# Fitting a minibinder to ATP synthase subunit delta

The binder covers a largely helical surface on ATP synthase subunit delta from Eubacteriales. Small and hydrophobic side chains line the middle of this patch, with charged ones around it. In what follows, every structure and every effect on binding is predicted by computer rather than measured.

Target sequence: MELMIAMTYGRALFDAAVELDKIDEIKEEIDQIDGILKKEQDYVSLLCNPAIPVIKKKAMIRNVFKGRVSKEVLSFLYILIDKDRMFHYHRIVKEYLKLMDEYRGEAYGKIYSAVPLSPEQLVKFEAEAGKLLREKVKLRNKIDRSLLGGVKVLVDGKLIDASLRACLNDLDYKLKKL

Starting binder, 78 residues: SLVSDFKELIRLRARAEDDDDEETREQFKRLKQAAEDERTRLEREIDDNEDDDEAVRELMAQLELVDDLLDALDEAED

Folding the sequences together gives this model.
């Protein structure tokens, strides 16, 4: 039941961010707040203390964050304080990040090559991997000099080599004819 | 839905910080009424399903979230 509550708050914040076209801005703000809360455990203890009045808790939040985060994030923090839900904050951030990844349909992987890939080549490999997986793919280039030619692509720890290699061989052939 | 109602609460409270117009106050009233209607519906569903422990647990969790929403809307009036 506590997980359902945190998920509902996280989903609500994410849906607001989508409507406002502020997904990345709000993500950065809630990550920064999460970092501050992890670093300042006494501050978190005060925000979660039922003996401290809600007005004082809101003043503590306002003094630190007003003018530094969007009004939607500030409003969200006030709602959490009103209902004594600040203890769940980190779980709420994790739900937001999960929803952001699902919304973008992004898969993350590595592409190994004997020599560094150009930015243009990397974009083409990401596009071809995206067609194969039917999702948006982001790749990080890693050097593996034991590869004599071609590339090795791992997405979510799985090798996706065969059909991608065929598309890339056509590109390599065209480049060599010049 | 509960998620949609909380989303609207976040947006309305943020807007009211800068712009306290009649349209914003009217949207708060509509959201409060929608939340009260949802509370009534959930209370009835709990009564209708009192012999199903799994259903009651789910409905009680939803009712707790509706109570959160209503409490936050009442505090916004001050």
């Amino acid at each position: 039941m506590e997980l359902m509550i945190a998920m509902t708050y996280g989903r609500a914040l994410f849906d607001a961010a989508v409507e406002l076209d502020k997904i990345d801005e709000i993500k950065e703000e809630i990550d920064q707040i999460d970092g501050i809360l992890k670093k300042e455990q006494d501050y978190v203890s005060l925000l979660c203390n039922p003996a401290i009045p809600v007005i004082k808790k809101k003043a503590m939040i306002r003094n630190v964050f007003k003018g530094r985060v969007s009004k939607e994030v500030l409003s969200f923090l006030y709602i959490l304080i009103d209902k004594d839900r600040m203890f769940h904050y980190h779980r709420i951030v994790k739900e937001y990040l999960k929803l952001m990844d699902e919304y973008r349909g992004e898969a993350y992987g590595k592409i190994y090559s004997a020599v560094p890939l150009s930015p243009e080549q990397l974009v083409k490999f990401e596009a071809e991997a995206g067609k194969l997986l039917r999702e948006k793919v982001k790749l990080r280039n890693k050097i593996d000099r034991s590869l004599l030619g071609g590339v090795k692509v791992l997405v979510d720890g799985k090798l996706i080599d065969a059909s991608l290699r065929a598309c890339l061989n056509d590109l390599d052939y065209k480049l060599k004819k010049l | 839905s509960l998620v949609s109602d909380f989303k609207e609460l976040i947006r309305l409270r943020a807007r009211a910080e800068d712009d306290d117009d009649e349209e914003t106050r009217e949207q708060f009233k509509r959201l409060k009424q929608a939340a009260e209607d949802e509370r009534t519906r959930l209370e009835r569903e709990i009564d209708d399903n009192e012999d199903d422990d799994e259903a009651v647990r789910e409905l009680m969790a939803q009712l707790e979230l509706v109570d959160d929403l209503l409490d936050a809307l009442d505090e916004a009036e001050d």

The binder meets this surface with helices 1 and 3. Each mutant is built on the running best, initially the starting design, and compared with it. All changes are in the binder, and target residues are identified as such.

## 1. Position 72

Problem: Ala72, on helix 3, has no steady contact with the target. What happens with leucine in place of Ala72?

Solution: Predicted affinity rises sharply, and this mutant becomes the running best. Leu72 rests against target Ile79, Asp82 and Lys83. Its longer side chain probably buries surface that alanine cannot reach, outweighing contacts lost by binder Asp68, Asp71 and Glu75.

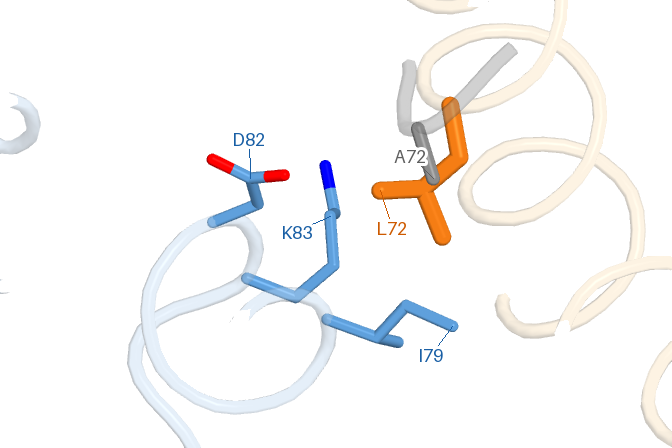
Leucine (orange) in place of Ala72 (gray), with target Ile79, Asp82 and Lys83 in blue. In every panel, a dashed line is a polar contact in that particular model; a bond that most other predictions lack is treated as absent in the text.

## 2. Position 65

Problem: Leu65, on helix 3, touches target Ile5 and Thr8. How does tyrosine in place of Leu65 fare?

Solution: Computed binding holds about level, so leucine stays. The ring keeps both contacts and extends to target Met1 and Met4, but the wider reach brings no clear benefit.

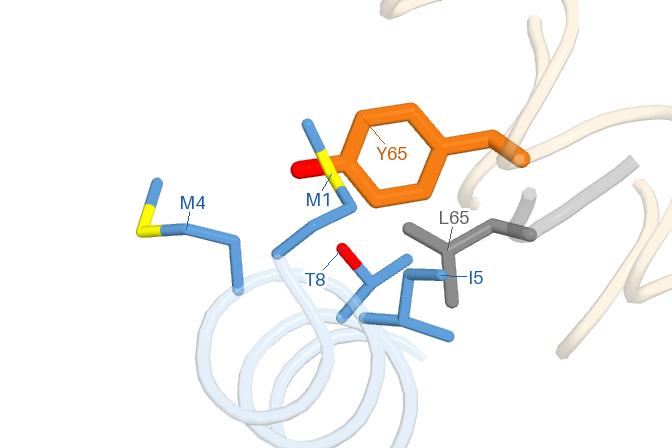
Tyrosine in place of Leu65, with target Met1, Met4, Ile5 and Thr8.

## 3. Positions 6, 58 and 61

Problem: Phe6, on helix 1, lies against target Tyr9. On helix 3, Glu58 grazes target Met4, and Ala61 meets target Met1 and Met4. What follows from leucine in place of Phe6, arginine in place of Glu58 and leucine in place of Ala61?

Solution: Predicted affinity is much the same, and none is kept. Leu6 contacts target Thr8, Tyr9 and Ala12, while Arg58 and Leu61 find no new partners.

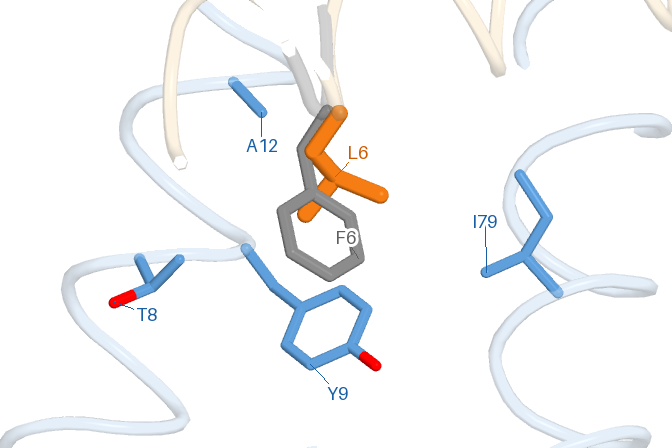
Leucine in place of Phe6, with target Thr8, Tyr9, Ala12 and Ile79.

## 4. Positions 9, 17 and 71

Problem: On helix 1, Leu9 touches target Ile79 and Glu17 skims target Tyr78. Asp71, on helix 3, forms a salt bridge with target Lys83. What comes of phenylalanine in place of Leu9, aspartate in place of Glu17 and glutamate in place of Asp71?

Solution: The mutant is a comparable predicted binder, and the running best stands. Each position keeps its partner, plausibly because its chemical character is preserved, although binder Ile10 loses its backbone hydrogen bond to target Ser75.

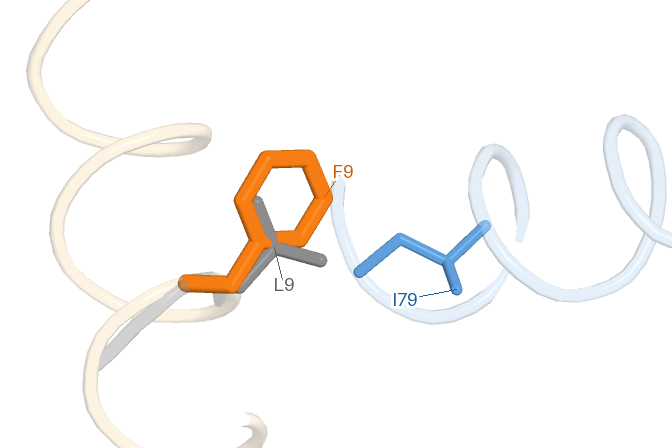
Phenylalanine in place of Leu9, with target Ile79.

## 5. Position 11

Problem: Arg11, on helix 1, lies along target Ala16 and Leu20 and forms a salt bridge with target Glu19. What does aspartate in place of Arg11 do?

Solution: Computed binding goes down steeply, and the change is dropped. Asp11 loses those contacts and sets a negative charge beside target Glu19. Repulsion probably compounds the lost packing.

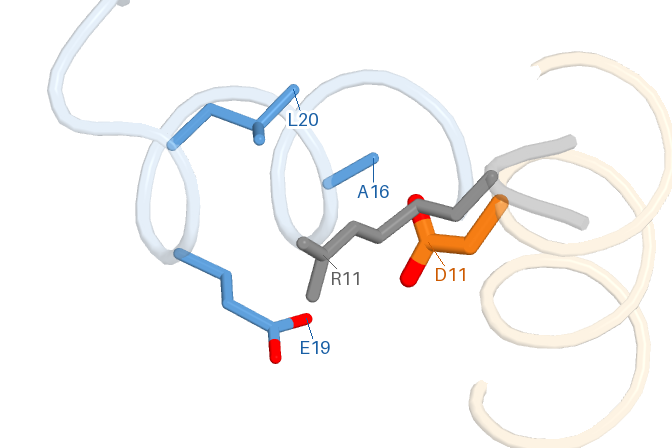
Aspartate in place of Arg11, with target Ala16, Glu19 and Leu20.

## 6. Position 62

Problem: Gln62, on helix 3, leans on target Met4. What is the effect of glutamate in place of Gln62?

Solution: Predicted affinity hardly moves, so glutamine remains. The similarly shaped glutamate also touches target Met4, suggesting that this contact is indifferent to the added charge.

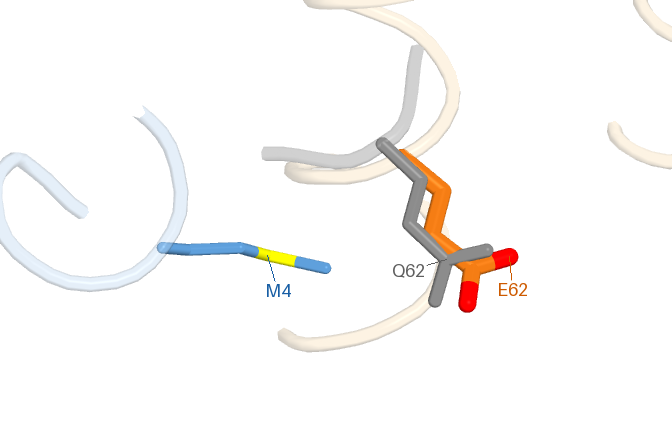
Glutamate in place of Gln62, with target Met4.

## 7. Position 71

Problem: Asp71 pairs its negative charge with target Lys83. How does glutamine in place of Asp71 compare?

Solution: Computed binding is essentially unchanged, and aspartate stays. A hydrogen bond to the same lysine replaces the salt bridge, so a neutral polar partner seems sufficient.

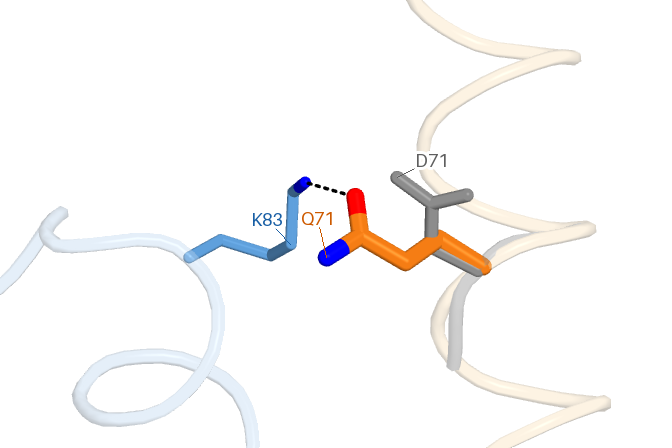
Glutamine in place of Asp71, with target Lys83.

## 8. Positions 3, 6 and 15

Problem: Along helix 1, Val3 touches target Arg11 and Ala12, Phe6 meets target Tyr9, and Arg15 brushes target Lys71. What happens with phenylalanine in place of Val3, leucine in place of Phe6 and methionine in place of Arg15?

Solution: This is a poorer predicted binder and is set aside. Phe3 trades target Ala12 for Thr8, Leu6 adds target Thr8 and Ala12, and Met15 has no lasting contact. The ring at position 3 may be too bulky, but that change is not tested alone.

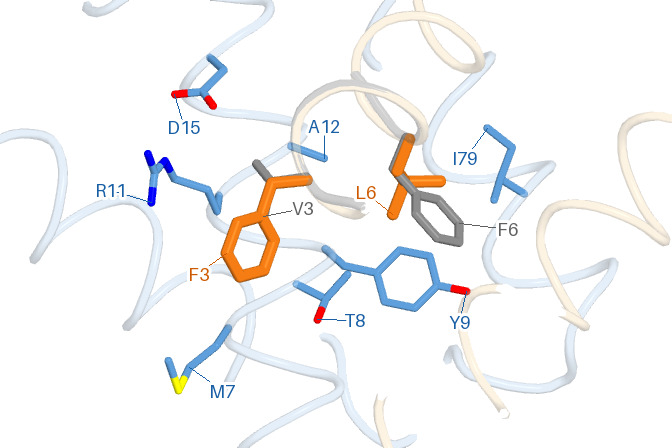
Phenylalanine in place of Val3 and leucine in place of Phe6, with target residues including Thr8, Tyr9, Arg11 and Ala12.

## 9. Position 14

Problem: Ala14, on helix 1, sits against target Lys71 and Glu72. What results from phenylalanine in place of Ala14?

Solution: Predicted affinity falls, so alanine is retained. The ring touches target Leu20, Glu72 and Ser75, but binder Leu9 leaves target Ile79, binder Ala61 leaves target Met4, and the hydrogen bond to target Ser75 disappears. The extra bulk may shift how the binder sits.

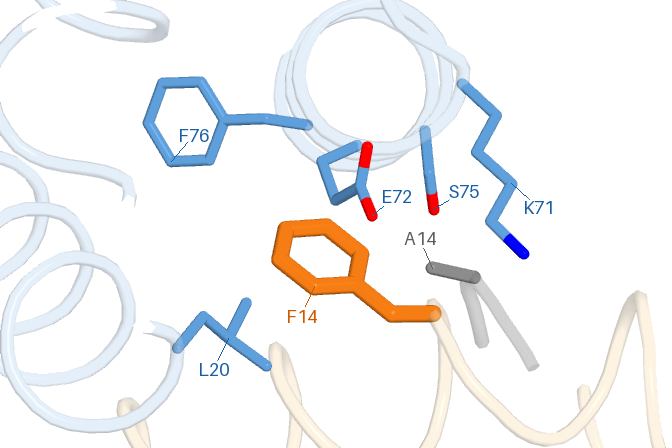
Phenylalanine in place of Ala14, with target Leu20, Lys71, Glu72, Ser75 and Phe76.

## 10. Position 72

Problem: Leu72 contacts target Ile79, Asp82 and Lys83. How does phenylalanine in place of Leu72 fare?

Solution: The change is expected to reduce affinity and is not kept. Phe72 touches the same residues, so the contacts do not explain the loss. A rigid ring may simply fit less well than leucine.

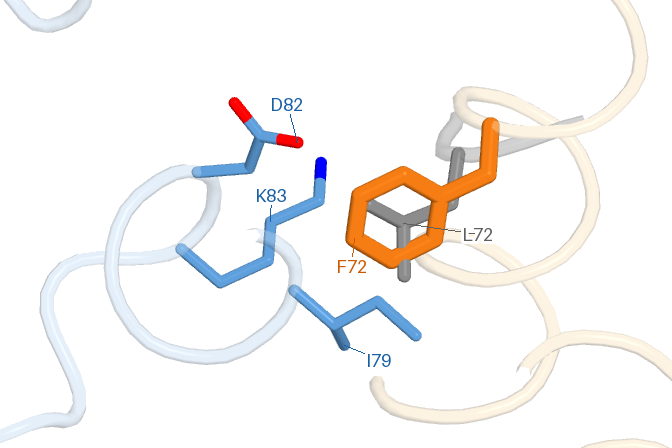
Phenylalanine in place of Leu72, with target Ile79, Asp82 and Lys83.

## 11. Position 61

Problem: Ala61 meets Met1 and Met4 at the start of the target chain. What does tyrosine in place of Ala61 do?

Solution: Computed binding stays about where it was, as does the running best. Tyr61 contacts target Met4 and Ile5 and hydrogen bonds to the latter's backbone, but gives up target Met1. The gains and loss may cancel.

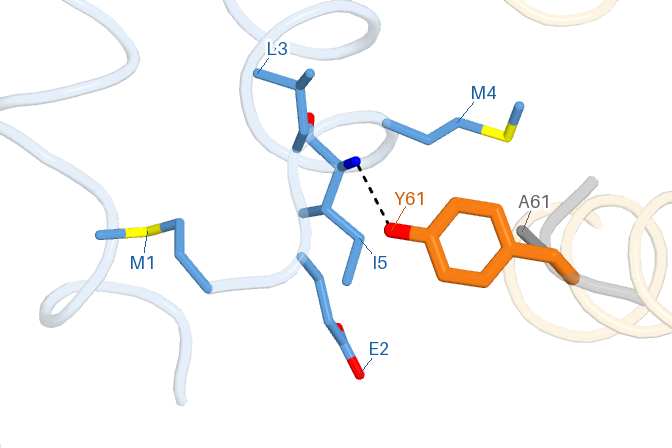
Tyrosine in place of Ala61, with target Met1 through Ile5.

## 12. Position 14

Problem: Ala14 touches the oppositely charged target residues Lys71 and Glu72. What follows from glutamate in place of Ala14?

Solution: Computed binding goes down, and alanine stays. Glu14 forms a salt bridge with target Lys71 but also approaches the like charge of target Glu72. The same contacts vanish elsewhere as with phenylalanine, suggesting that space here is tight.

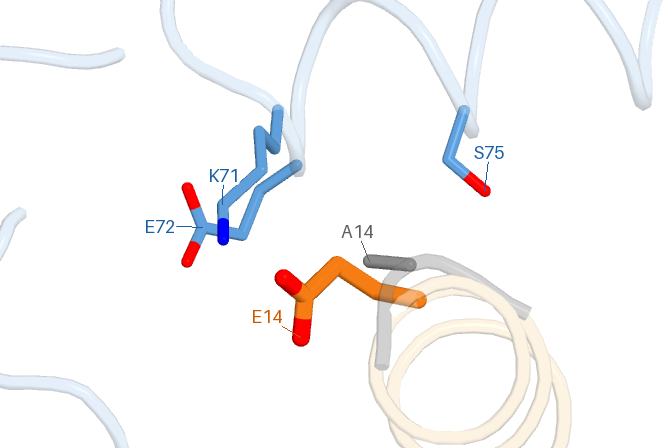
Glutamate in place of Ala14, with target Lys71, Glu72 and Ser75.

## 13. Positions 7, 13 and 17

Problem: On helix 1, Lys7 runs along target Ala12, Asp15 and Ala16 to a salt bridge with target Glu19. Arg13 touches target Ile79 and pairs with target Asp82, near the like charge of target Lys58. Glu17 grazes target Tyr78. What comes of isoleucine in place of Lys7, histidine in place of Arg13 and valine in place of Glu17?

Solution: Predicted affinity falls sharply, and the mutant is discarded. The binder cannot be placed reliably on the target, so its contacts are unknown. Removing the residues that form salt bridges is a plausible cause, though no single change can be blamed.

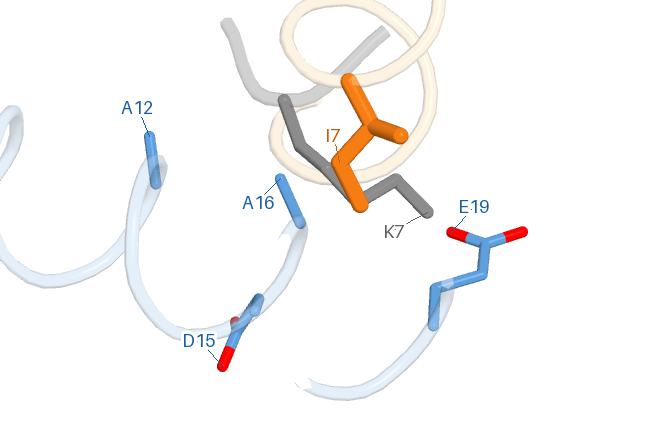
Isoleucine in place of Lys7, with target Ala12, Asp15, Ala16 and Glu19.

## 14. Positions 7, 64 and 65

Problem: Lys7 pairs with target Glu19. On helix 3, Glu64 pairs with target Arg85, and Leu65 touches target Ile5 and Thr8. What happens with glutamate in place of Lys7, leucine in place of Glu64 and threonine in place of Leu65?

Solution: Together they are expected to reduce affinity, and none carries forward. Glu7 brings a like charge near target Glu19, which also loses its bridge to binder Arg11. Leu64 exchanges a salt bridge for contact with target Met1 and Ile5, and Thr65 keeps only target Thr8. Repulsion probably contributes, but its share is not isolated.

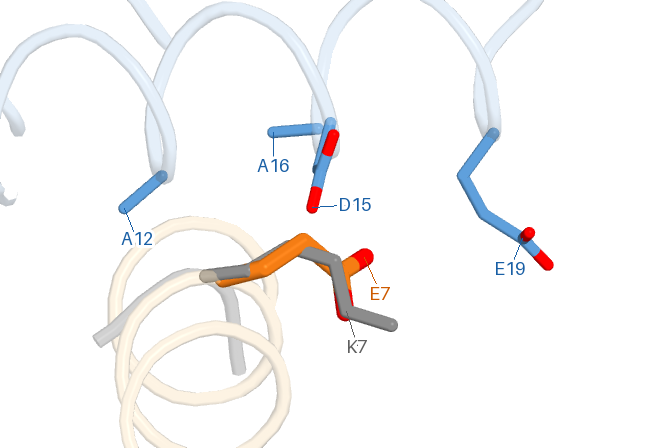
Glutamate in place of Lys7, with target Ala12, Asp15, Ala16 and Glu19.

## 15. Positions 3, 11 and 61

Problem: Val3 touches target Arg11 and Ala12. The binder's own Arg11 contacts target Ala16, Glu19 and Leu20, and Ala61 meets target Met1 and Met4. What results from isoleucine in place of Val3, isoleucine in place of Arg11 and glutamate in place of Ala61?

Solution: Computed binding goes up, and all three enter the running best. Ile3 adds target Thr8, Ile11 rests on target Ala16 and Glu19 without a salt bridge, and Glu61 hydrogen bonds to the backbone of target Met1. Binder Leu2 and Ile10 gain target Thr8 and Leu13, respectively. Closer packing and the hydrogen bond may both help, but the credit cannot be divided.

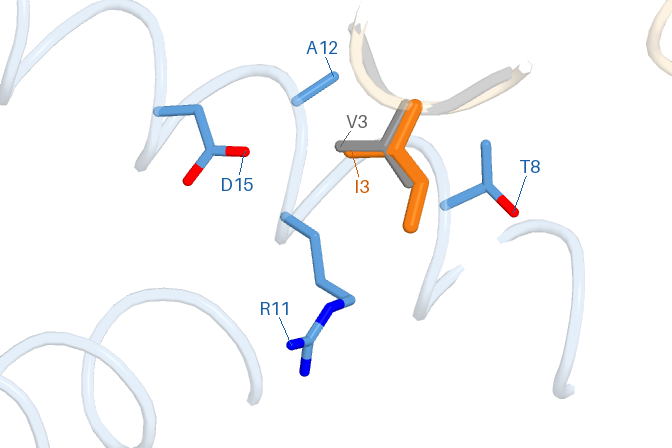
Isoleucine in place of Val3, with target Thr8, Arg11, Ala12 and Asp15.

## 16. Position 6

Problem: Phe6 now lies against target Thr8 and Tyr9. What does tyrosine in place of Phe6 do?

Solution: The mutant is a better predicted binder and becomes the running best. Tyr6 has the same partners, leaving the gain unexplained by contacts. Its hydroxyl may suit these partly polar neighbours.

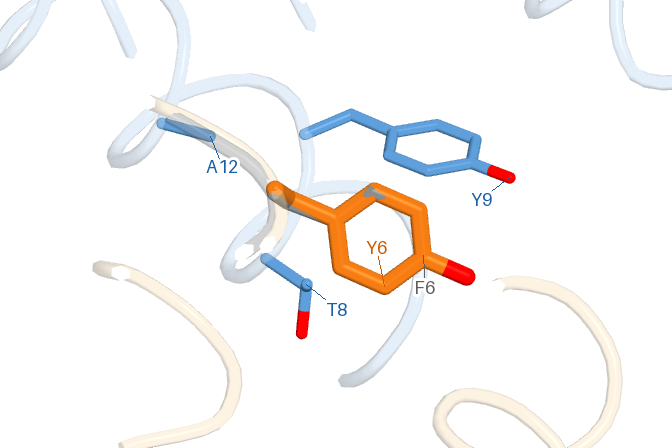
Tyrosine in place of Phe6, with target Thr8, Tyr9 and Ala12.

## What this target wants

Mutant 16 is the overall best, with predicted affinity far above that of the start. It carries Ile3, Tyr6, Ile11, Glu61 and Leu72.

Final sequence: SLISDYKELIILRARAEDDDDEETREQFKRLKQAAEDERTRLEREIDDNEDDDEAVRELMEQLELVDDLLDLLDEAED

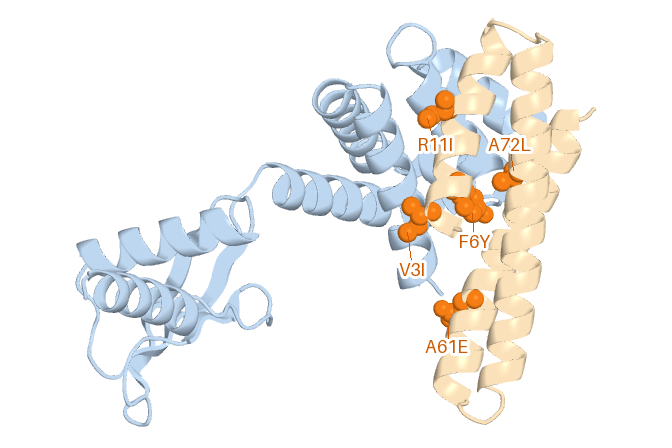
The final complex, with the target pale blue, the binder pale orange and side chains that differ from the start as orange spheres.

The predictions favor a largely hydrophobic face across helices 1 and 3. The clearest preferences are leucine at binder position 72, over alanine or phenylalanine, and tyrosine over phenylalanine at 6. Ile3, Ile11 and Glu61 are favored as a set. Binder Leu9, Ile10 and Leu65 supply further packing, although Ile10 is never varied.

Around that face, the modelled interface pairs binder Lys7 with target Glu19, binder Arg13 with target Asp82, and the untested binder Asp68 with target Lys83 and Arg85. Keeping positions 7 and 13 positive appears favorable, on evidence from combined changes only. Binder positions 61, 62, 65 and 71 tolerate the single changes tried.

The predictions argue against acidic side chains facing target Glu19, especially at binder position 11, and against enlarging position 14, where alanine outperforms both larger residues tried.